# A nanobody against a Bradyrhizobium SOS response repressor

The target is the SOS response transcriptional repressor from Bradyrhizobium.

Target sequence: MSQKSGEHTGRQSFTDKQGRYLAFIYVYSHMFGRPPAETDMQRHFRVSPPSVHQMVVTLERNGLIRRQPGVARSIELLVSPEALPILEWLEINPSKSL

Starting nanobody, numbered sequentially rather than by an antibody scheme: QVQLVESGGGLVQAGGSLRLSCAASGYTSSGALLGWFRQAPGKEREGVAAMLESAGVILYADSVKGRFTISRDKGKNTVYLQMDSLKPEDTATYYCAADFRPNGRGTFDQWGQGTQVTVSS

Co-folded model of the target and the binder:
Amino acid sequence: MSQKSGEHTGRQSFTDKQGRYLAFIYVYSHMFGRPPAETDMQRHFRVSPPSVHQMVVTLERNGLIRRQPGVARSIELLVSPEALPILEWLEINPSKSL
Amino acid sequence: QVQLVESGGGLVQAGGSLRLSCAASGYTSSGALLGWFRQAPGKEREGVAAMLESAGVILYADSVKGRFTISRDKGKNTVYLQMDSLKPEDTATYYCAADFRPNGRGTFDQWGQGTQVTVSS
């Protein structure tokens, strides 16, 4: 638990690449009513299956998502609603911007 | 209060093109999630295209990829859906949608009234 209750948005750290995956998961889930499969991420980012899988494991390890291993489309974003203004994350952290 | 108004629908022959417009009032941010959905009679509403411009994310349903293009005119607060190579199965009511409140609800919270697109064979 953070000692500063109002700073959840500013305390989540992730790379620009990780942020792009989080944004994709967010938009995909809103548009289609279910999380993306890893194959959807492979097609969107034009990267290999092992690269996508490694990213998904990293996001889970970093506490940014939850998932059920071996179950397709089980990704849940763990980012709080206040931390999800993706624009704020990308613009507030210029060293992690595109 | 945000309002979305679609226009540009109509009747077109297969292979033709239409450009849908969605004018947003009370909206000025590039951080909103913007989308187009469609619903044919007797079917569930389905996502067609969505964009989160600030994060560089643009998505399309597989059935329209390569034929439809979502875009935005920041100066006019207008979202477009350019629809090329139209097919009879694209016949539907098209809805513009937005999520202007980054509160994590997981759904689009603002919807237009819809514009009809009919593609004749």

Every structure and every change in binding described here comes from a computer model, and none has been measured.

## CDR2, CDR1 and the helical face

The first step swaps V57->W in the nanobody's CDR2, where the valine rests on target A23, F24 and V27. The swap is predicted to strengthen binding, and this design becomes the parent for what follows. The pose shifts, and the tryptophan spans target R20, A23, F24, H44 and F45, with a hydrogen bond to H44. Its broad ring probably covers helical surface that valine is too small to reach.

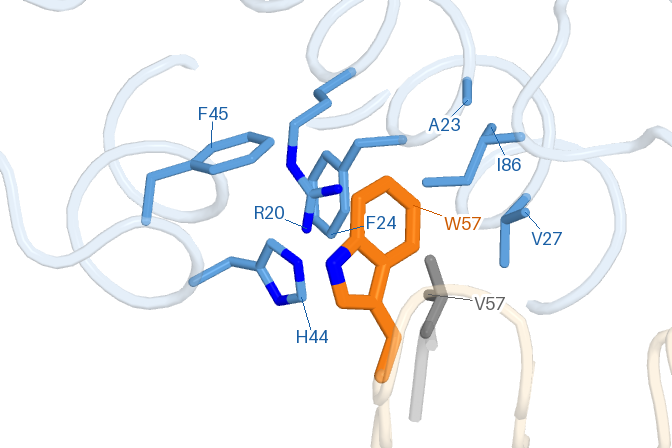
V57->W among target R20, A23, F24, H44 and F45, with the old side chain gray, the new one orange and the target's residues blue. These views use one predicted model apiece and draw its polar contacts as dashes; the discussion ignores those that don't recur across predictions.

In CDR1, G31->P replaces a glycine that only grazes target W89. The design is predicted to bind much more weakly and is set aside. The proline finds no lasting contact, the pose moves, and binder P102 loses target W89. The loop may need a backbone shape that glycine allows and proline forbids.

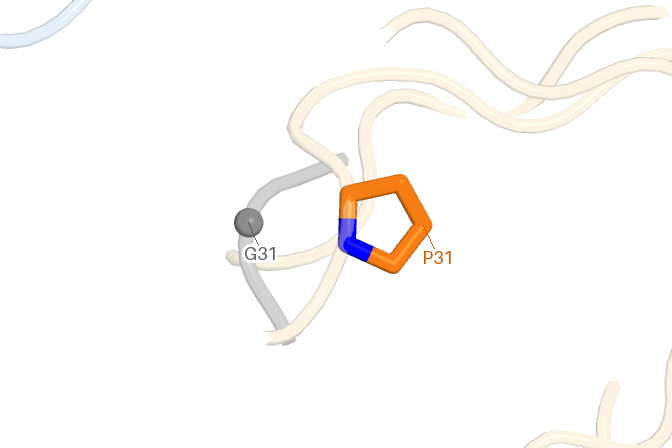
G31->P, with the old binder laid onto the new pose and no target residue near enough to draw.

Y27->L, W57->M and D99->N come together. Binder Y27 brushes target K96 and S97, W57 covers the patch around H44, and D99 in CDR3 hydrogen-bonds to target Y26. Predicted binding weakens sharply, so the parent stays. In a shifted pose, neither L27 nor N99 holds the target, and M57 lacks the tryptophan's reach to R20 and F45. The lost hydrogen bonds to target H44 and Y26 could both matter.

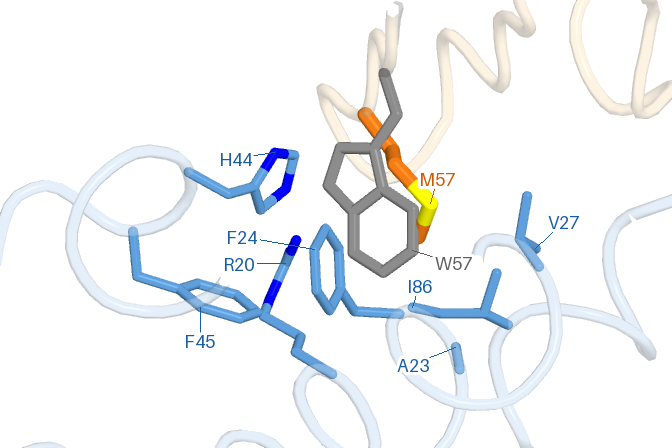
W57->M beside target A23, F24, V27 and H44.

## Around target residues P81 to E91

The next step combines G31->N, S54->R and G104->H. Binder G31 skims target W89, S54 in CDR2 hydrogen-bonds to the backbone of target I86, and G104 in CDR3 lies at the edge of target E82. These swaps are predicted to weaken binding greatly and are not kept. R54 forms a salt bridge with target E91, but N31 and H104 make only glancing contacts. The pose shifts and binder W57 loses its hydrogen bond to H44, which may cost more than the bridge returns.

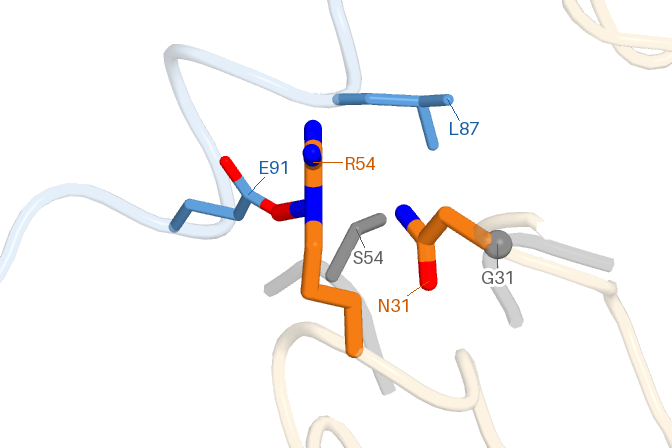
S54->R and G31->N near target L87 and E91, with the old binder laid onto the new pose.

G31->N and S54->R are then tried as a pair, again replacing the light touch on target W89 and the hydrogen bond to I86. This design is predicted to bind more weakly than the parent, which stands. R54 lies against target E88 and W89 and pairs with E88, while N31 just reaches L90. An exposed salt bridge may be a poor substitute for the serine's backbone bond, though losing the glycine could also be responsible.

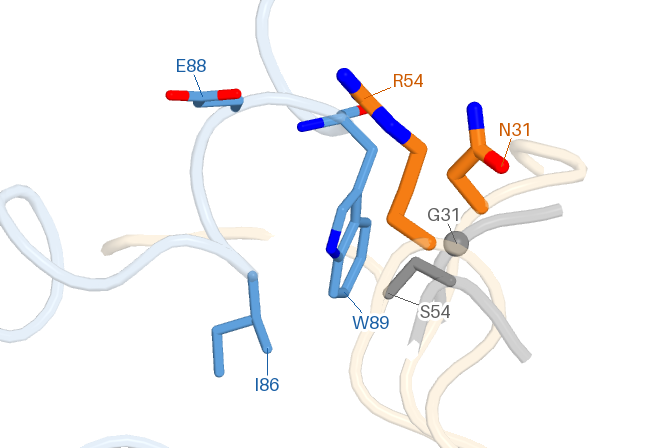
S54->R and G31->N with target I86, E88 and W89.

N103->R changes a CDR3 residue that has no consistent partner on the target. A large loss of binding is predicted, and the parent is unchanged. The arginine bridges to target E88, but the pose moves: binder W57 leaves A23 and F45, and binder L59 leaves V27. In this background, the charge pair seems to come at the expense of packing on the helices.

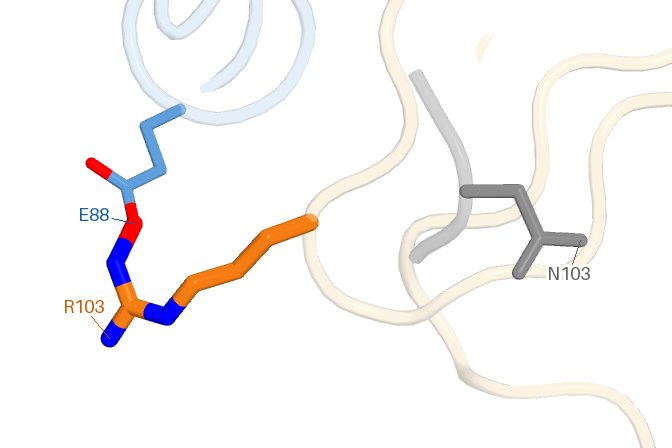
N103->R and target E88, with the old binder laid onto the new pose.

S54->F, W57->Q and P102->G alter, respectively, the bond to target I86, the ring over the H44 patch and a CDR3 contact with target W89. The trio is predicted to bind far more weakly and is dropped. As the pose shifts, F54 settles by target D16, G19, R20 and P85, and G102 loses touch. Q57 retains the hydrogen bond to H44 but none of the wider coverage, suggesting that this bond alone cannot sustain the interface.

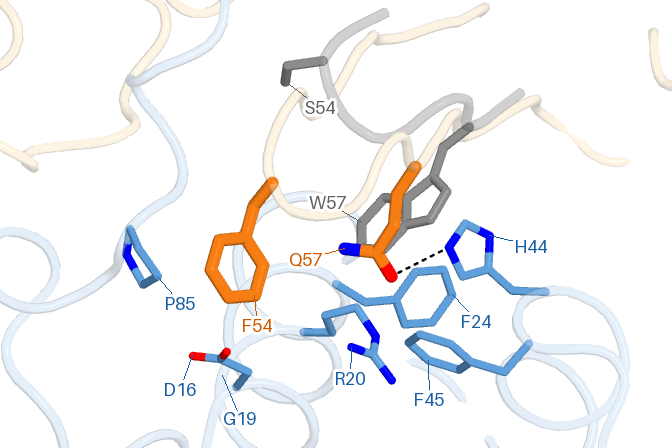
W57->Q and S54->F among target D16, G19, R20, H44 and P85.

G31->N and S54->R return alongside G35->S. The old residues graze target W89, bond to I86 and graze M31, respectively. The model predicts much weaker binding, and the parent remains. S35 meets target M31 and R54 pairs with E91, but the pose changes and binder W57 slips off A23 and F45. The drop exceeds that of the pair alone, so in this combination there may be little room for a side chain at 35.

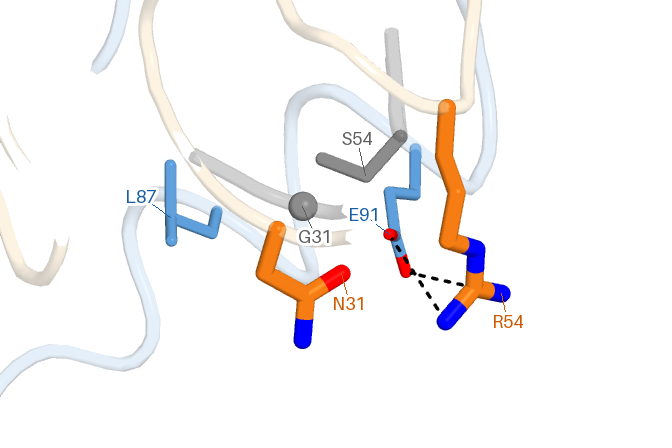
S54->R and G31->N beside target L87 and E91, with the old binder laid onto the new pose.

## CDR3 beside target Y26 and W89

D99->L, N103->R and G104->H all fall in CDR3. Binder D99 hydrogen-bonds to target Y26, N103 has no regular contact, and G104 brushes target E82. Together they are predicted to strengthen binding, and all three pass into the new parent. L99 nestles against target Y26 and W89, R103 makes a backbone hydrogen bond with Y26, and H104 rests on P81. Leucine plausibly suits these aromatic neighbours better than a charged aspartate. N103->R fared badly alone, so context matters, and no single swap can take the credit.

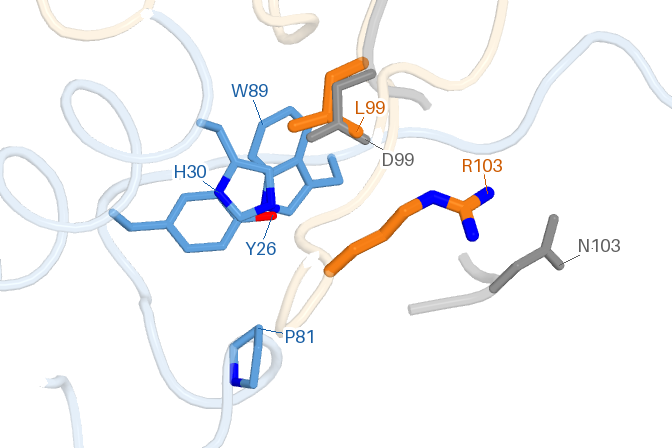
D99->L and N103->R with target Y26, H30, P81 and W89.

Next come L33->M, F100->D and R103->K. Binder L33 in CDR1 contacts target V27 and W89, F100 leans on I92, and R103 holds the backbone bond with Y26. The result is predicted to bind more weakly and goes no further. M33 keeps only V27, D100 merely skims W89 and L90, and K103 loses the bond. The thinner contacts and a charge beside hydrophobic residues are both plausible causes.

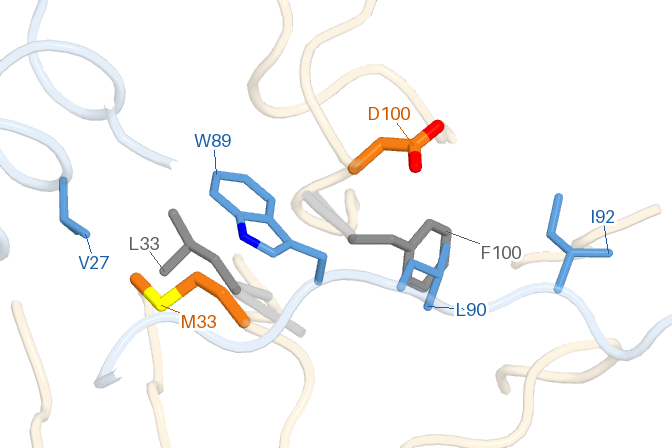
L33->M and F100->D near target V27, W89, L90 and I92.

S29->E and L99->V replace a CDR1 serine against target L90 and the leucine against Y26 and W89. The pair is predicted to weaken binding, leaving the parent in place. E29 still meets L90, but V99 only grazes target H30, and binder R103 loses its bond with Y26. Valine is probably too short to reach the two aromatic rings, although the glutamate may contribute to the loss.

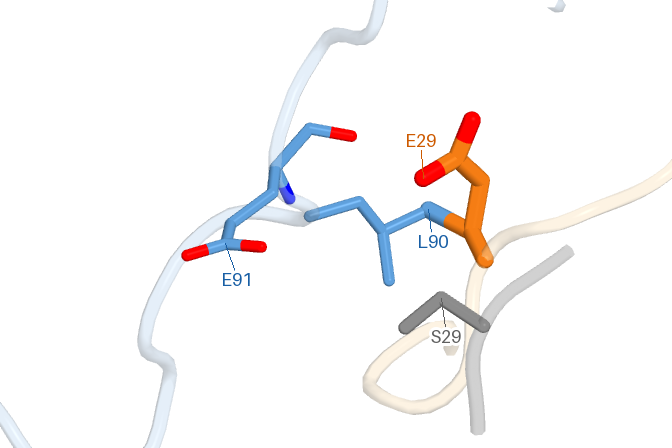
S29->E by target L90 and E91, with the old binder laid onto the new pose.

## The surface around target V27 and I86

L52->Y enlarges a CDR2 residue that lightly touches target V27 and L87. Weaker binding is predicted, and the swap is not carried forward. The tyrosine lies against target I86 and L87 and hydrogen-bonds to the I86 backbone. These added contacts do not explain the loss; the ring may simply be awkward to accommodate.

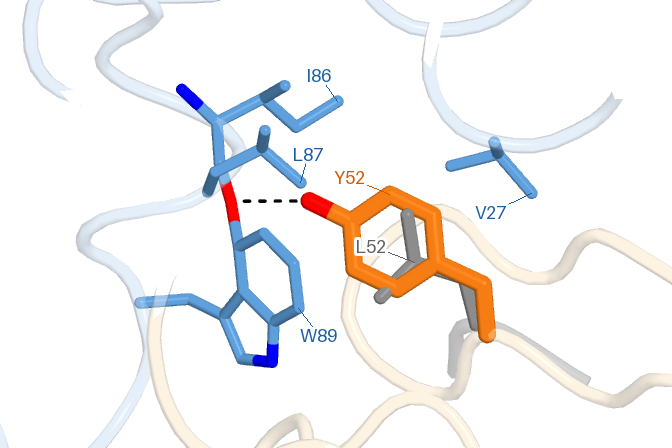
L52->Y among target V27, I86, L87 and W89.

Another step joins G31->I, W57->L and R105->T. Binder G31 is marginally in contact with target E88 and W89, W57 covers the H44 patch, and R105 in CDR3 brushes target H30. This design is predicted to bind more weakly, so the parent holds. In a shifted pose, I31 forms backbone bonds with target W89 and L90, and T105 forms one with H30. L57 gives up R20, F45 and the hydrogen bond to H44, which may outweigh those gains.

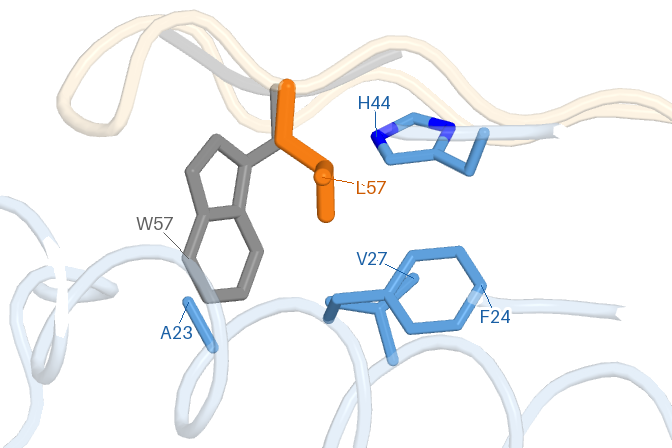
W57->L beside target A23, F24, V27 and H44, with the old binder laid onto the new pose.

G31->K, W57->I and F100->Y revisit the glycine near target E88 and W89, the tryptophan at H44 and the phenylalanine on I92. The combination is predicted to weaken binding and is discarded. K31 runs along target I86, L87 and E88, with a backbone bond to E88, and Y100 sits against L90. I57 reaches only A23, V27 and H44, without a hydrogen bond. Reduced coverage at 57 is again a likely contributor, though it is not isolated.

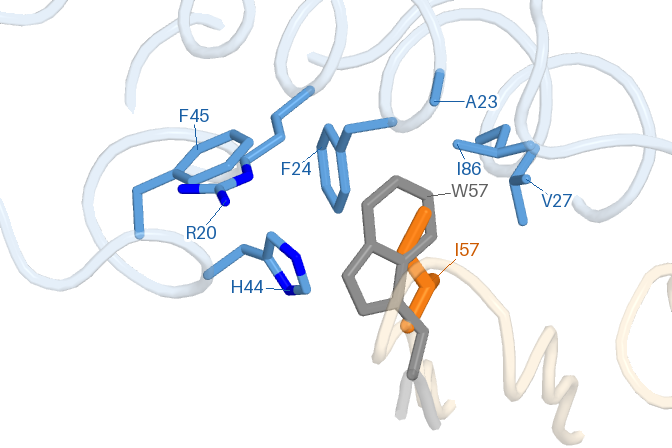
W57->I with target A23, F24, V27, H44 and F45.

L52->V and R103->H replace the leucine that skims target V27 and L87 and the arginine with the backbone bond to Y26. This design is predicted to bind more tightly and takes over as the parent. V52 sits firmly against V27, and H103 preserves the bond. Binder A32 gains target L87 and W89, and binder L33 gains H30, although F100 leaves I92 and F108 leaves M31. Smaller side chains may let CDR1 settle closer, but the two swaps cannot be separated.

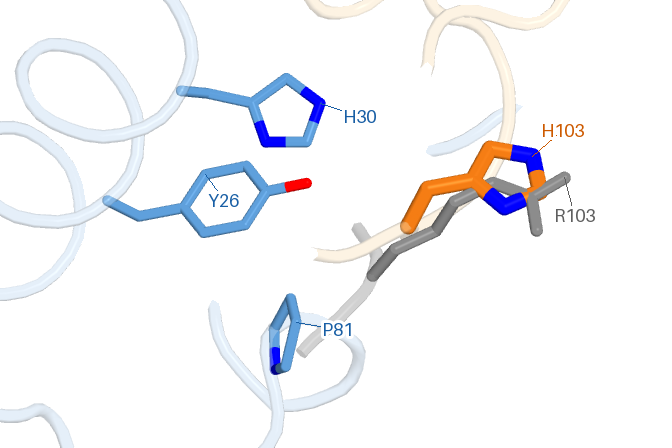
R103->H near target Y26, H30 and P81.

## The edges of CDR3 and CDR2

D109->N removes the charge from a CDR3 residue with no stable target contact. The swap is predicted to weaken binding, and the aspartate stays. N109 also finds no partner, yet the pose shifts. Binder R101 gains a salt bridge to target E91, while binder A32 loses L87 and L33 loses H30 and M31. The effect looks indirect, perhaps acting through the shape of CDR3.

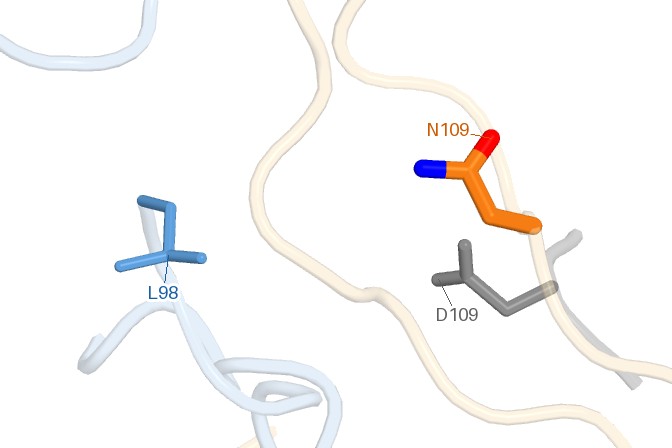
D109->N with target L98.

L59->I and L99->N change a CDR2 leucine lying across target F24, V27, Y28 and F32, and the CDR3 leucine against Y26 and W89. The design is predicted to bind far more weakly, and neither swap is kept. The pose moves, I59 meets F24, M31 and F32 instead, and N99 holds nothing. Binder A32 also loses target L87 and W89. Removing hydrophobic contact at 99 probably hurts, though the isoleucine may share the blame.

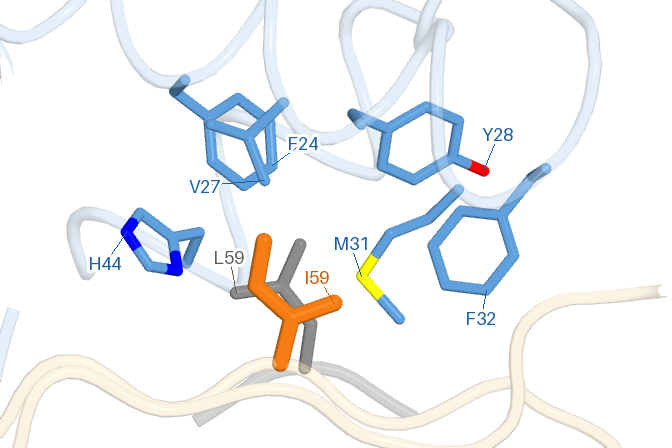
L59->I among target F24, V27, Y28, M31 and F32.

## The assembled interface

The best design overall is the parent produced by L52->V and R103->H, which also carries V57->W, D99->L and G104->H. It is predicted to bind far more tightly than the starting nanobody, and the model is confident of its interface.

Final sequence: QVQLVESGGGLVQAGGSLRLSCAASGYTSSGALLGWFRQAPGKEREGVAAMVESAGWILYADSVKGRFTISRDKGKNTVYLQMDSLKPEDTATYYCAALFRPHHRGTFDQWGQGTQVTVSS

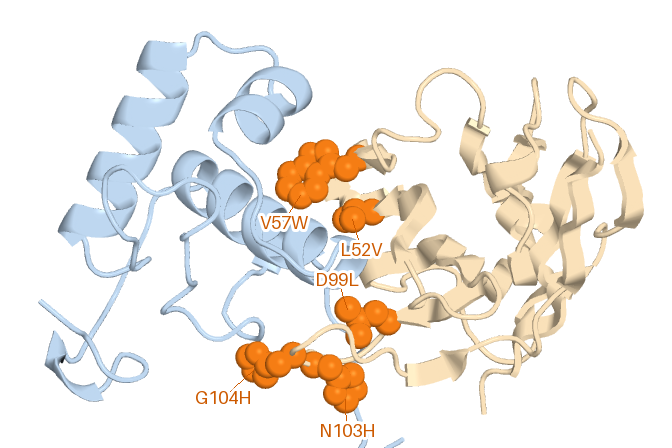
The whole final complex, with the target pale blue, the binder pale orange and the side chains that differ from the start as orange spheres.

## What this target wants

The predictions favor broad hydrophobic coverage of the target's helices. The clearest preference is tryptophan at binder position 57, spanning target R20, A23, F24, H44 and F45 and hydrogen-bonding to H44. Every design that replaces it fares worse, though always with other swaps present. Binder L59, V52, L33, F37 and A50 extend this coverage across target V27, Y28, M31 and F32, with a compact side chain favored over tyrosine at 52.

In CDR3, the favored arrangement has leucine at 99 against target Y26 and W89, P102 against P81, E82 and W89, and H104 on P81. Backbone hydrogen bonds link binder H103 to target Y26, and binder G106 and T107 to H30. In CDR2, a small polar serine at 54 bonds to the backbone of target I86.

The predictions argue against proline at binder position 31, where no replacement for glycine appears in an improved design. They also disfavor designs with a shorter or polar substitute for L99, and the loss of D109. Salt bridges to target E88 or E91 appear only in designs predicted to bind more weakly, so they are no reason to give up packing on the helices.